Reading an antibody interface with a HIT domain-containing protein

The starting design is an antibody Fv, modelled against a largely helical patch of a HIT domain-containing protein from uncultured Shewanella sp.

Target: MAFELDKQLEKETVKIISLPLCDVLLSKEDIGPWLILVPRVENKTEIFQLTLEDQRQLLQESSLISEMLKIEFNADKMNVAAIGNVVPQLHVHHVARFYNDAIWPKPIWGNTSGQQMSENKLNRVIEQISTYLNASSSITGL

Starting design: VH: EVQLVESGGGLVQPGGSLRLSCAASGFTLVSFGAHWVRQAPGKGLEWVASINLYNDVTYYADSVKGRFTISADTSKNTAYLQMNSLRAEDTAVYYCARRAPLGLTYWGQGTLVTVSS VL: DIQMTQSPSSLSASVGDRVTITCRASQRRYRNDYVAWYQQKPGKAPKLLIYSTTILQSGVPSRFSGSRSGTDFTLTISSLQPEDFATYYCQQLYGSASWTFGQGTKVEIK

Predicted structure:
């Protein structure tokens, strides 16, 4: 098996589900929710290194995650970014933003307190996201 | 078993106030949405207010905006609806409901609010 | 502003009939419009039947089904049973700002 998730990402997140291309990870930080998509493709650091087919698939899966966060969490805005300055493995952040969140209007990267979700809140967020993604995959054709 | 129990309904004069409560039991949590839906006698369902329990952001139907306030105490798994400046057209059975997947999965039995002189 | 226009407002049917109820959204907001269907019997709270347009809630009989064509959403009861005489509501889920119900369809015994 050639693909292996970066250890720091694994440590800082909980895996929710595997989509056809990406693993869907949830950050334990209490901002967002903050989801991270990791294409399961060996030795990729940048989106342009993916095949055109995989780039299209990534966009579809990113759109599904962004739609979910708008619908299920009523996000005012989605922030979507590939950063990678600490963890080079290709991963794409999807952060639900609210006009009243503590960091608005700044991006969260470099500005979070590091506050973790309580175990109860984390479990609730996992359950809600898992339920949506399992239900919508049959609707969206993914 | 999941249960939602509304309380606080009753008879009140126009211009009066009531506070409704919705206590949830039998589960830890299944979603971050808490909702109030009302039904006037012989009429259909009308959404009233919602609170996002993840961040306490609130939403209101235009018919109640400025008069009603939804709130929650997540430590007690309880949502509240403060109803001020009540009008005769606010007469209804008030249900609380919780969303689990993409619909209102859990409903209380309702509490009747009657606004009459 | 999304409105859900439900039709018919009432219908009469016999046990065993196929029943179709339609809900039309005034506009399409997302790639997939998400609709839920509820059943309500007199003096009782509504009961969720269908969510995500087509998915049966746990414990709901398979005679209930949901479908979509554009902005038209349909609840179908393939073979009406005595316990299905009730009022049915659709609801479009579009964030917390546009949670509207259809006006209801009463299904009565013929």
């Amino acid at each position: 098996m050639a693909f292996e998730l970066d250890k720091q990402l694994e440590k800082e997140t909980v895996k929710i589900i595997s989509l056809p291309l990406c693993d869907v990870l949830l950050s334990k930080e209490d901002i967002g929710p903050w989801l991270i998509l990791v294409p399961r493709v060996e030795n990729k650091t940048e989106i342009f290194q993916l095949t055109l087919e995989d780039q299209r698939q990534l966009l579809q899966e990113s759109s599904l995650i962004s739609e979910m966060l708008k619908i299920e969490f009523n996000a005012d805005k989605m922030n979507v970014a590939a950063i990678g300055n600490v963890v080079p493995q290709l991963h794409v952040h999807h952060v639900a933003r609210f006009y009243n969140d503590a960091i608005w209007p700044k991006p969260i990267w470099g500005n979070t307190s590091g506050q973790q979700m309580s175990e109860n809140k984390l479990n609730r967020v996992i359950e809600q996201i898992s339920t949506y993604l399992n239900a919508s995959s049959s609707i969206t054709g993914l | 078993e999941v249960q939602l129990v509304e309380s606080g309904g009753g008879l009140v004069q126009p211009g009066g106030s009531l506070r409704l409560s919705c206590a949830a039991s039998g589960f830890t949590l299944v979603s971050f949405g808490a909702h109030w839906v009302r039904q006037a006698p012989g009429k259909g369902l009308e959404w009233v207010a919602s609170i996002n329990l993840y961040n306490d952001v609130t939403y209101y139907a235009d018919s109640v905006k400025g008069r009603f306030t939804i709130s929650a105490d997540t430590s007690k798994n309880t949502a509240y609806l403060q109803m001020n400046s009540l009008r005769a057209e606010d007469t209804a059975v008030y249900y609380c409901a919780r969303r689990a997947p993409l619909g209102l999965t859990y409903w209380g039995q309702g509490t009747l609010v009657t606004v009459s002189s | 502003d999304i409105q859900m226009t439900q039709s018919p407002s009432s219908l009469s049917a016999s046990v065993g009939d196929r029943v179709t109820i339609t809900c039309r959204a005034s506009q399409r907001r997302y790639r997939n419009d998400y609709v839920a269907w509820y059943q309500q019997k007199p003096g009782k709270a509504p009961k969720l039947l269908i969510y995500s347009t087509t998915i049966l809630q746990s414990g709901v009989p398979s005679r209930f089904s949901g479908s979509r064509s554009g902005t038209d959403f349909t609840l179908t009861i393939s073979s009406l049973q005595p316990e299905d005489f009730a009022t049915y509501y659709c609801q479009q889920l579009y964030g917390s700002a546009s949670w509207t119900f259809g006006q209801g369809t009463k299904v009565e015994i013929k």

Binder residues carry H: for the heavy chain or L: for the light chain, and unprefixed residues belong to the target. Numbering is sequential along each chain.

In CDR-H2, H:Y54 lies against G32, P33, F73, K121 and V125, while H:N52 hydrogen-bonds to the F73 backbone. In CDR-H1, H:F32 meets F73, R124 and V125. CDR-H3 forms a salt bridge from H:R99 to E72 and sets H:P101 on T131 and H:L102 on Y132. From the light chain, L:Y34 touches I71, Y132 and I139.

Every structure and outcome here comes from computation, not measurement. Each mutant is made from, and compared with, the best design so far, called the incumbent.

1. Problem: Is L to Y at position H:53 worth pursuing for binding? Solution: No, it is predicted to bind worse. The CDR-H2 leucine only grazes R124, yet with tyrosine the binder cannot be placed reliably. The larger ring may be hard to accommodate, but the contacts do not establish a cause.

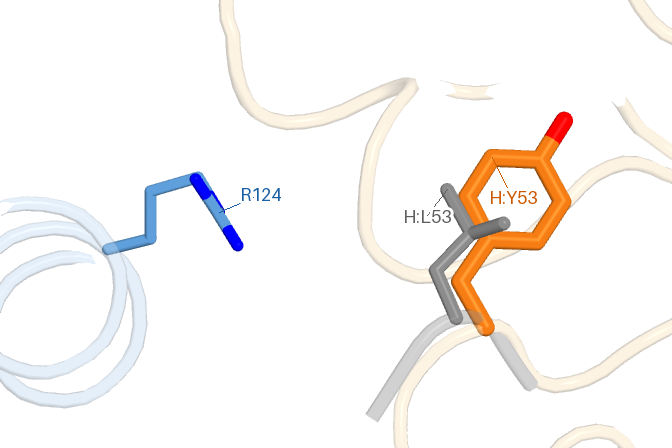
L to Y at position H:53 beside R124, with the old side chain gray, the new one orange and target residues blue. Only one of the repeated predictions is pictured each time, with dashes for its possible hydrogen bonds; some don't hold up in repeat predictions, and the text doesn't count them.

2. Problem: Might L to R at H:29, N to F at H:55 and G to N at L:95 together weaken binding? Solution: Yes, poorer binding is expected. In the incumbent, H:N55 rests on F98, H:L29 brushes R124 and E127, and L:G95 brushes N74. The mutant has no dependable binding geometry, and no single change can be blamed.

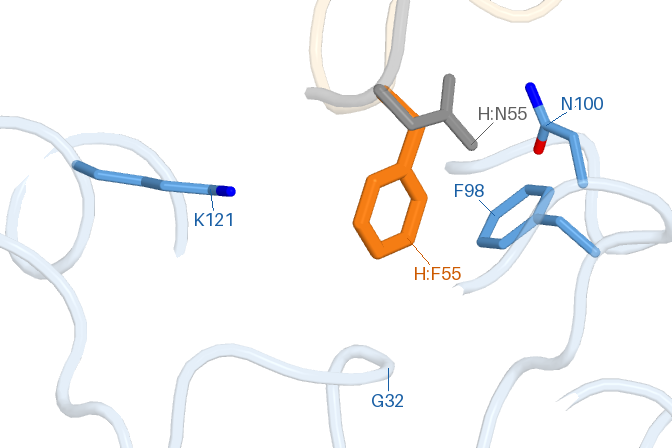
N to F at H:55, with target G32, F98, N100 and K121.

3. Problem: Is the combination of R to G at H:99, P to L at H:101 and Y to D at L:34 enhancing, neutral or detrimental? Solution: Detrimental to predicted affinity. Glycine cannot reproduce the salt bridge from H:R99 to E72, and aspartate lacks the ring that L:Y34 lays against I71, Y132 and I139. The proline on T131 also goes. Any of these losses could explain why the mutant's placement is uncertain.

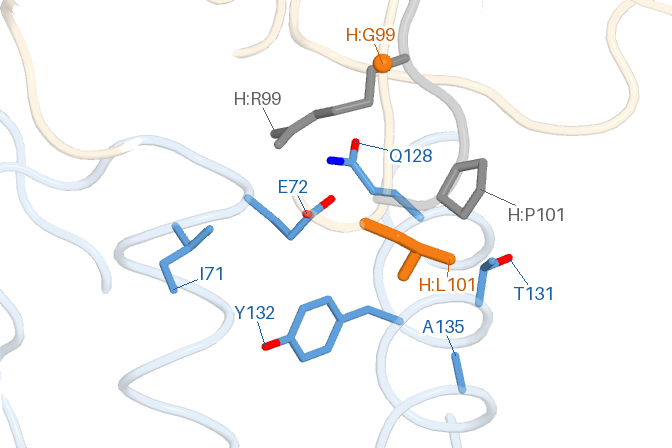
P to L at H:101 and R to G at H:99, with target I71, E72, T131 and Y132.

4. Problem: With Y to I at position L:30, does the binder become less sticky toward the target? Solution: Yes, it is predicted to be less sticky. This CDR-L1 tyrosine has no consistent target contact, yet replacing it leaves the complex poorly defined. The contacts do not explain this, though the ring might support its own loop.

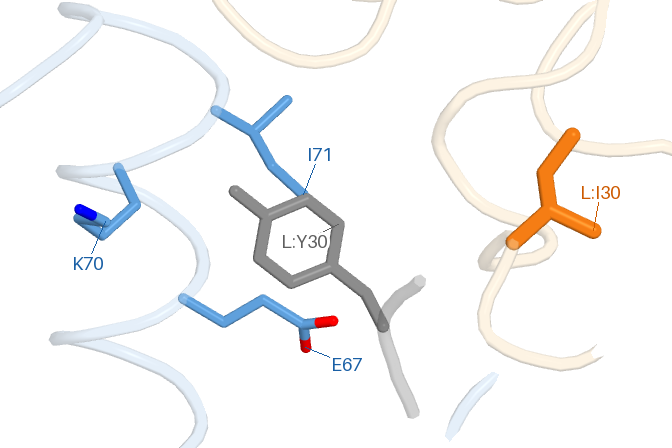
Y to I at L:30, overlaid on the earlier design's pose, with target E67, K70 and I71.

5. Problem: Would passing over P to A at position H:101 mean missing a better binder? Solution: No, computed binding declines. The proline sits on T131, whereas the alanine mutant finds no convincing fit. Proline offers a nonpolar ring and restricts the backbone, so either its packing or its shaping of CDR-H3 may matter.

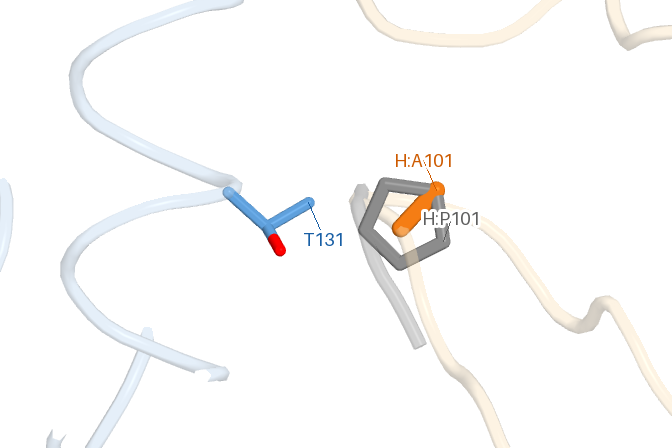
P to A at H:101, overlaid on the earlier design's pose, with target T131.

6. Problem: Is S to R at position L:98 worth pursuing? Solution: Not for binding, which is predicted to stay about the same. Neither side chain makes a lasting target contact from this CDR-L3 position, so the added charge apparently finds no partner. The starting design remains the incumbent.

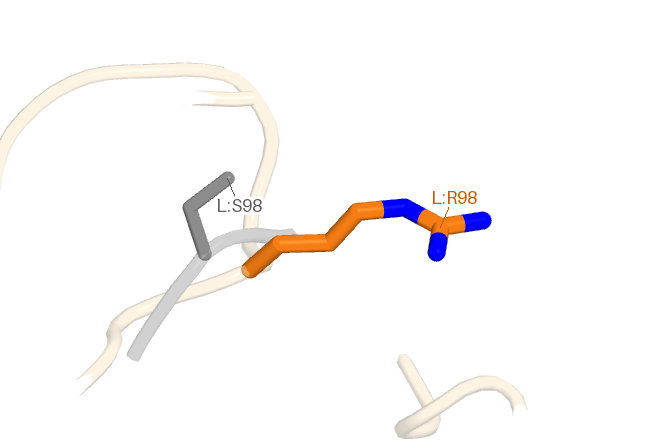
S to R at L:98, with no target residue near enough to draw.

7. Problem: Might a mutant with L to M at H:29, T to S at L:54 and G to P at L:95 bind more poorly? Solution: Yes, weaker binding is expected. The original contacts are all light: H:L29 with R124 and E127, L:T54 with I139, and L:G95 with N74. The mutant's orientation is unresolved. Rigid proline in place of flexible glycine could distort CDR-L3, but that change is not tested alone.

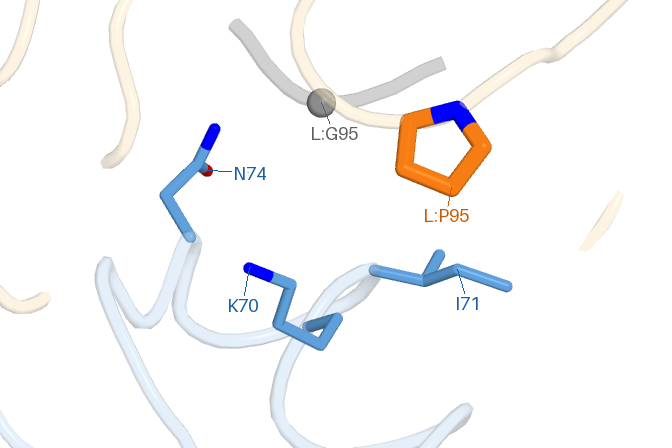
G to P at L:95, with target K70, I71 and N74.

8. Problem: Taken together, are L to D at H:29, N to E at H:52 and P to H at H:101 enhancing, neutral or detrimental? Solution: Detrimental to modelled binding, with no trustworthy arrangement of the complex. The changes put acids in place of the leucine near R124 and E127 and the asparagine bonded to the F73 backbone. They also remove the proline on T131, which mutant 5 suggests may be costly in itself.

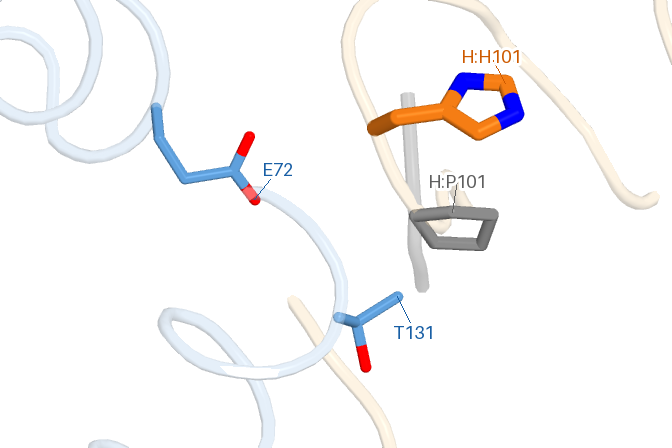
P to H at H:101, with target E72 and T131.

9. Problem: Does V to G at position H:30 make the binder less sticky? Solution: No, it is predicted to become stickier. Valine skims E127 and glycine skims R124, so the gain seems to come through the neighbours: H:S31 now packs against R124, and H:F32 against E127. Removing a branched side chain may let CDR-H1 settle along this helix. This mutant becomes the incumbent.

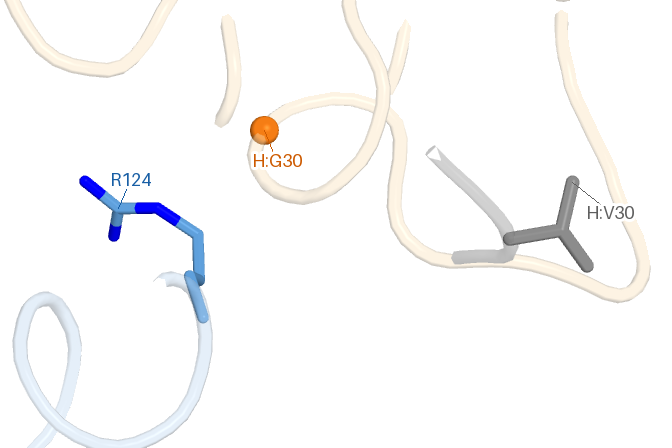
V to G at H:30, with the old binder overlaid on the new pose beside target R124.

10. Problem: Would passing over S to N at position H:31 mean missing a better binder? Solution: No, predicted binding falls sharply. Serine fits against R124 and E127 and hydrogen-bonds to the latter. With asparagine, the binder has no well-supported position, suggesting that there is too little room here for the larger amide.

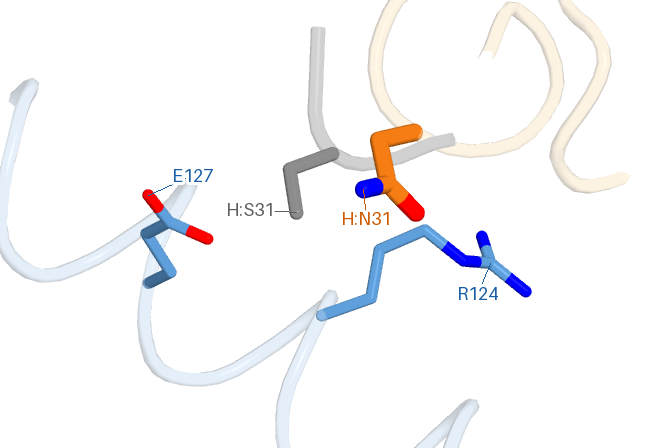
S to N at H:31, with target R124 and E127.

11. Problem: Is a mutant with N to I at H:55, N to Y at L:32 and I to F at L:55 worth pursuing? Solution: No, it is predicted to bind far worse. L:N32 packs against E67 and hydrogen-bonds to it, while H:N55 grazes F98 and L:I55 has no regular contact. The mutant cannot be placed with confidence. Tyrosine may be too bulky beside E67, although the other changes could equally contribute.

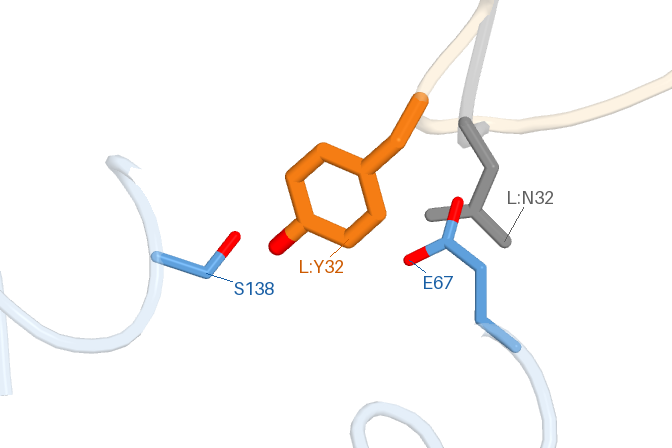
N to Y at L:32, overlaid on the earlier design's pose, with target E67 and S138.

12. Problem: Might V to N at H:57, N to H at L:32 and T to A at L:53 together weaken binding? Solution: No, far better binding is expected. Where valine merely brushes N100, the amide of H:N57 hydrogen-bonds to it. L:H32 keeps the packing on E67 without the earlier hydrogen bond, and L:53 has no steady contact before or after. The new polar pairing is a plausible cause, though this mutant alone cannot show it. All three changes enter the incumbent.

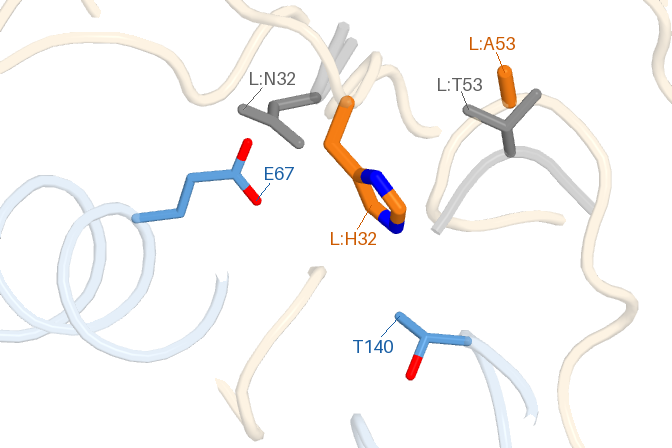
N to H at L:32 and T to A at L:53, with target E67 and T140.

13. Problem: Is F to I at position H:32 enhancing, neutral or detrimental? Solution: Detrimental to predicted affinity. The phenylalanine lies against E127 and T131, whereas isoleucine only just reaches Q128. H:S31 also loses its packing and hydrogen bond with E127, and L:S96 its packing on N74. The broad ring probably helps seat the binder in a way that a shorter, branched side chain cannot.

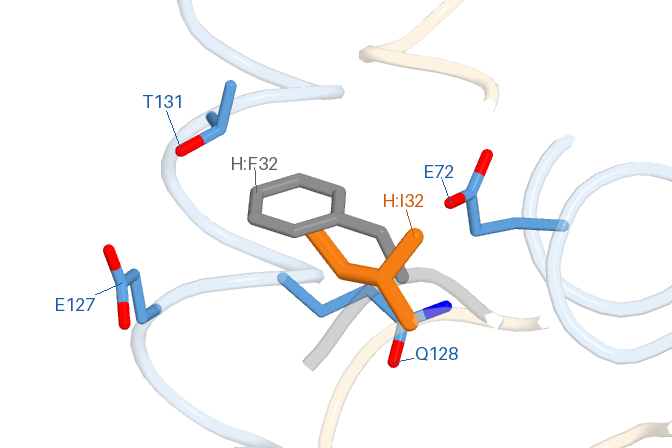
F to I at H:32, with target E72, E127, Q128 and T131.

14. Problem: With N to V at position H:57, does the binder become less sticky? Solution: Yes, much less sticky in the prediction. The hydrogen bond to N100 disappears, and valine makes no lasting contact in its place. This reversal isolates one change from mutant 12 and supports H:N57 as a major source of that gain.

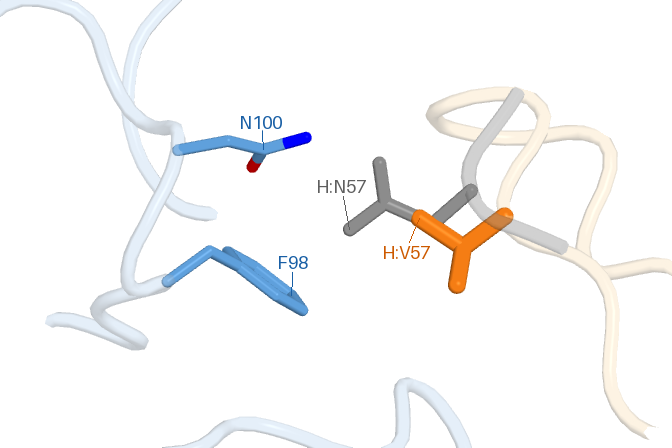
N to V at H:57, with target F98 and N100.

15. Problem: Would passing over a mutant with G to D at H:30, Y to H at H:54 and N to L at H:55 mean missing a better binder? Solution: No, computed binding drops steeply. H:D30 trades glycine's backbone hydrogen bond to R124 for a salt bridge, H:L55 packs on F98, and L:R31 reaches Q60. However, H:S31 loses its packing on E127. H:H54 keeps the bond to the G32 backbone and meets F98, but gives up tyrosine's packing on G32, P33, F73, K121 and V125 and its backbone bond to K121. That loss may outweigh the gains, though the changes are not separated.

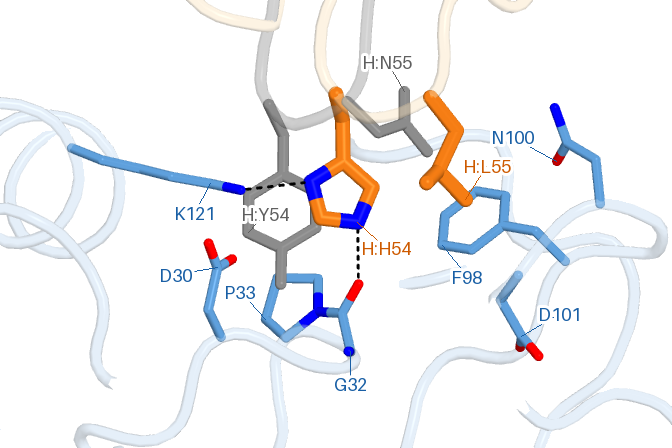
Y to H at H:54 and N to L at H:55, with target G32, P33, F98 and K121.

16. Problem: Is a mutant with S to A at H:31, G to P at H:33 and N to Q at H:52 worth pursuing? Solution: Not for binding, which is predicted to be about the same. H:A31 still rests on E127 but loses serine's hydrogen bond and R124 contact, and H:G30 loses its bond to R124. H:P33 brushes E72 and Q128, where glycine had no steady contact. H:Q52 exchanges the F73 backbone bond for packing on F73 and bonds to N74 and the E72 backbone, while L:S96 switches from packing to hydrogen bonding with N74. Gains and losses may cancel, and the incumbent stays.

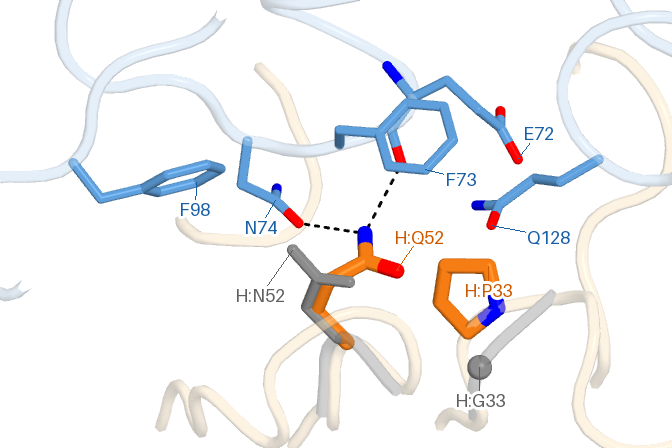
N to Q at H:52 and G to P at H:33, with target E72, F73, N74 and Q128.

17. Problem: Might T to N at H:28, S to Q at H:31 and P to K at H:101 together weaken binding? Solution: Yes, far poorer binding is expected. In the incumbent, H:T28 rests on R124, H:S31 on R124 and E127, and H:P101 on Y132 and A135. No reliable complex emerges for the mutant. Enlarging H:31 and replacing the proline echo mutants 10 and 5, but each change's share is unknown.

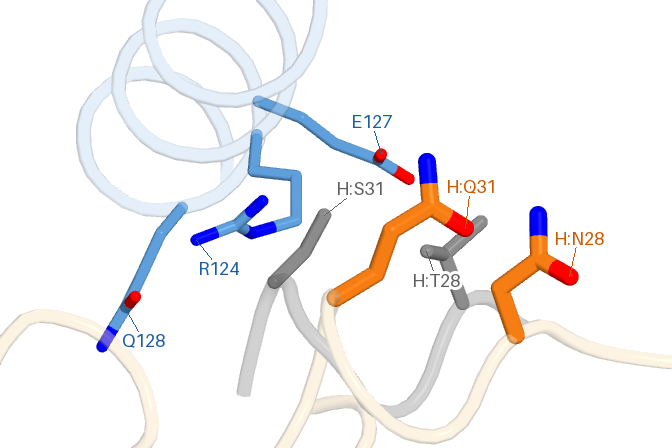
S to Q at H:31 and T to N at H:28, with target R124, E127 and Q128.

The best design overall is mutant 12, predicted to bind far better than the start and with a confidently modelled interface. It carries V to G at H:30, V to N at H:57, N to H at L:32 and T to A at L:53.

Final design: VH: EVQLVESGGGLVQPGGSLRLSCAASGFTLGSFGAHWVRQAPGKGLEWVASINLYNDNTYYADSVKGRFTISADTSKNTAYLQMNSLRAEDTAVYYCARRAPLGLTYWGQGTLVTVSS VL: DIQMTQSPSSLSASVGDRVTITCRASQRRYRHDYVAWYQQKPGKAPKLLIYSATILQSGVPSRFSGSRSGTDFTLTISSLQPEDFATYYCQQLYGSASWTFGQGTKVEIK

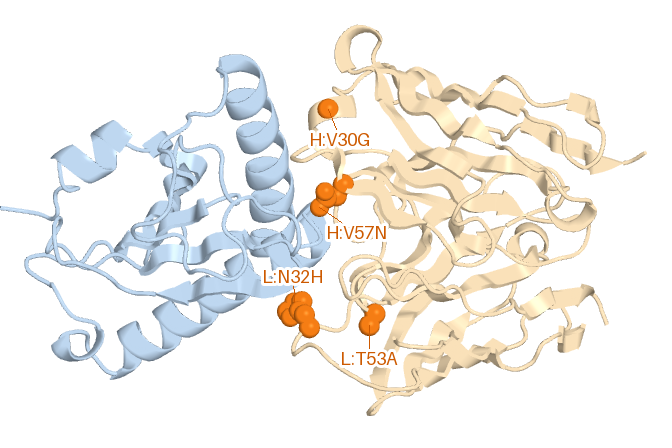
The whole final complex, with the target pale blue, the binder pale orange and side chains that differ from the start as orange spheres.

Against this target, the predictions favor a compact CDR-H1 along the helix bearing R124 and E127: glycine at H:30, a small residue at H:31 and an aromatic ring at H:32. In CDR-H2 they favor asparagine at H:57 as a hydrogen-bonding partner for N100, and in CDR-H3, proline at H:101 against Y132 and A135. The modelled interface also rests on the broad packing of H:Y54, an amide at H:52 beside F73, the positive charge of H:R99 at E72, and L:Y34, which packs on I71 and bonds to E67 and Y132. These four are changed only in combinations, so their individual importance is less certain.

The predictions disfavor larger amides at H:31, isoleucine at H:32, valine at H:57 and loss of the H:101 proline. Hydrophobic replacements at H:55 appear only in losing combinations. Sparse contact is also no guarantee that a position is free to change: leucine at H:53 and tyrosine at L:30 are both favored over the replacements tried.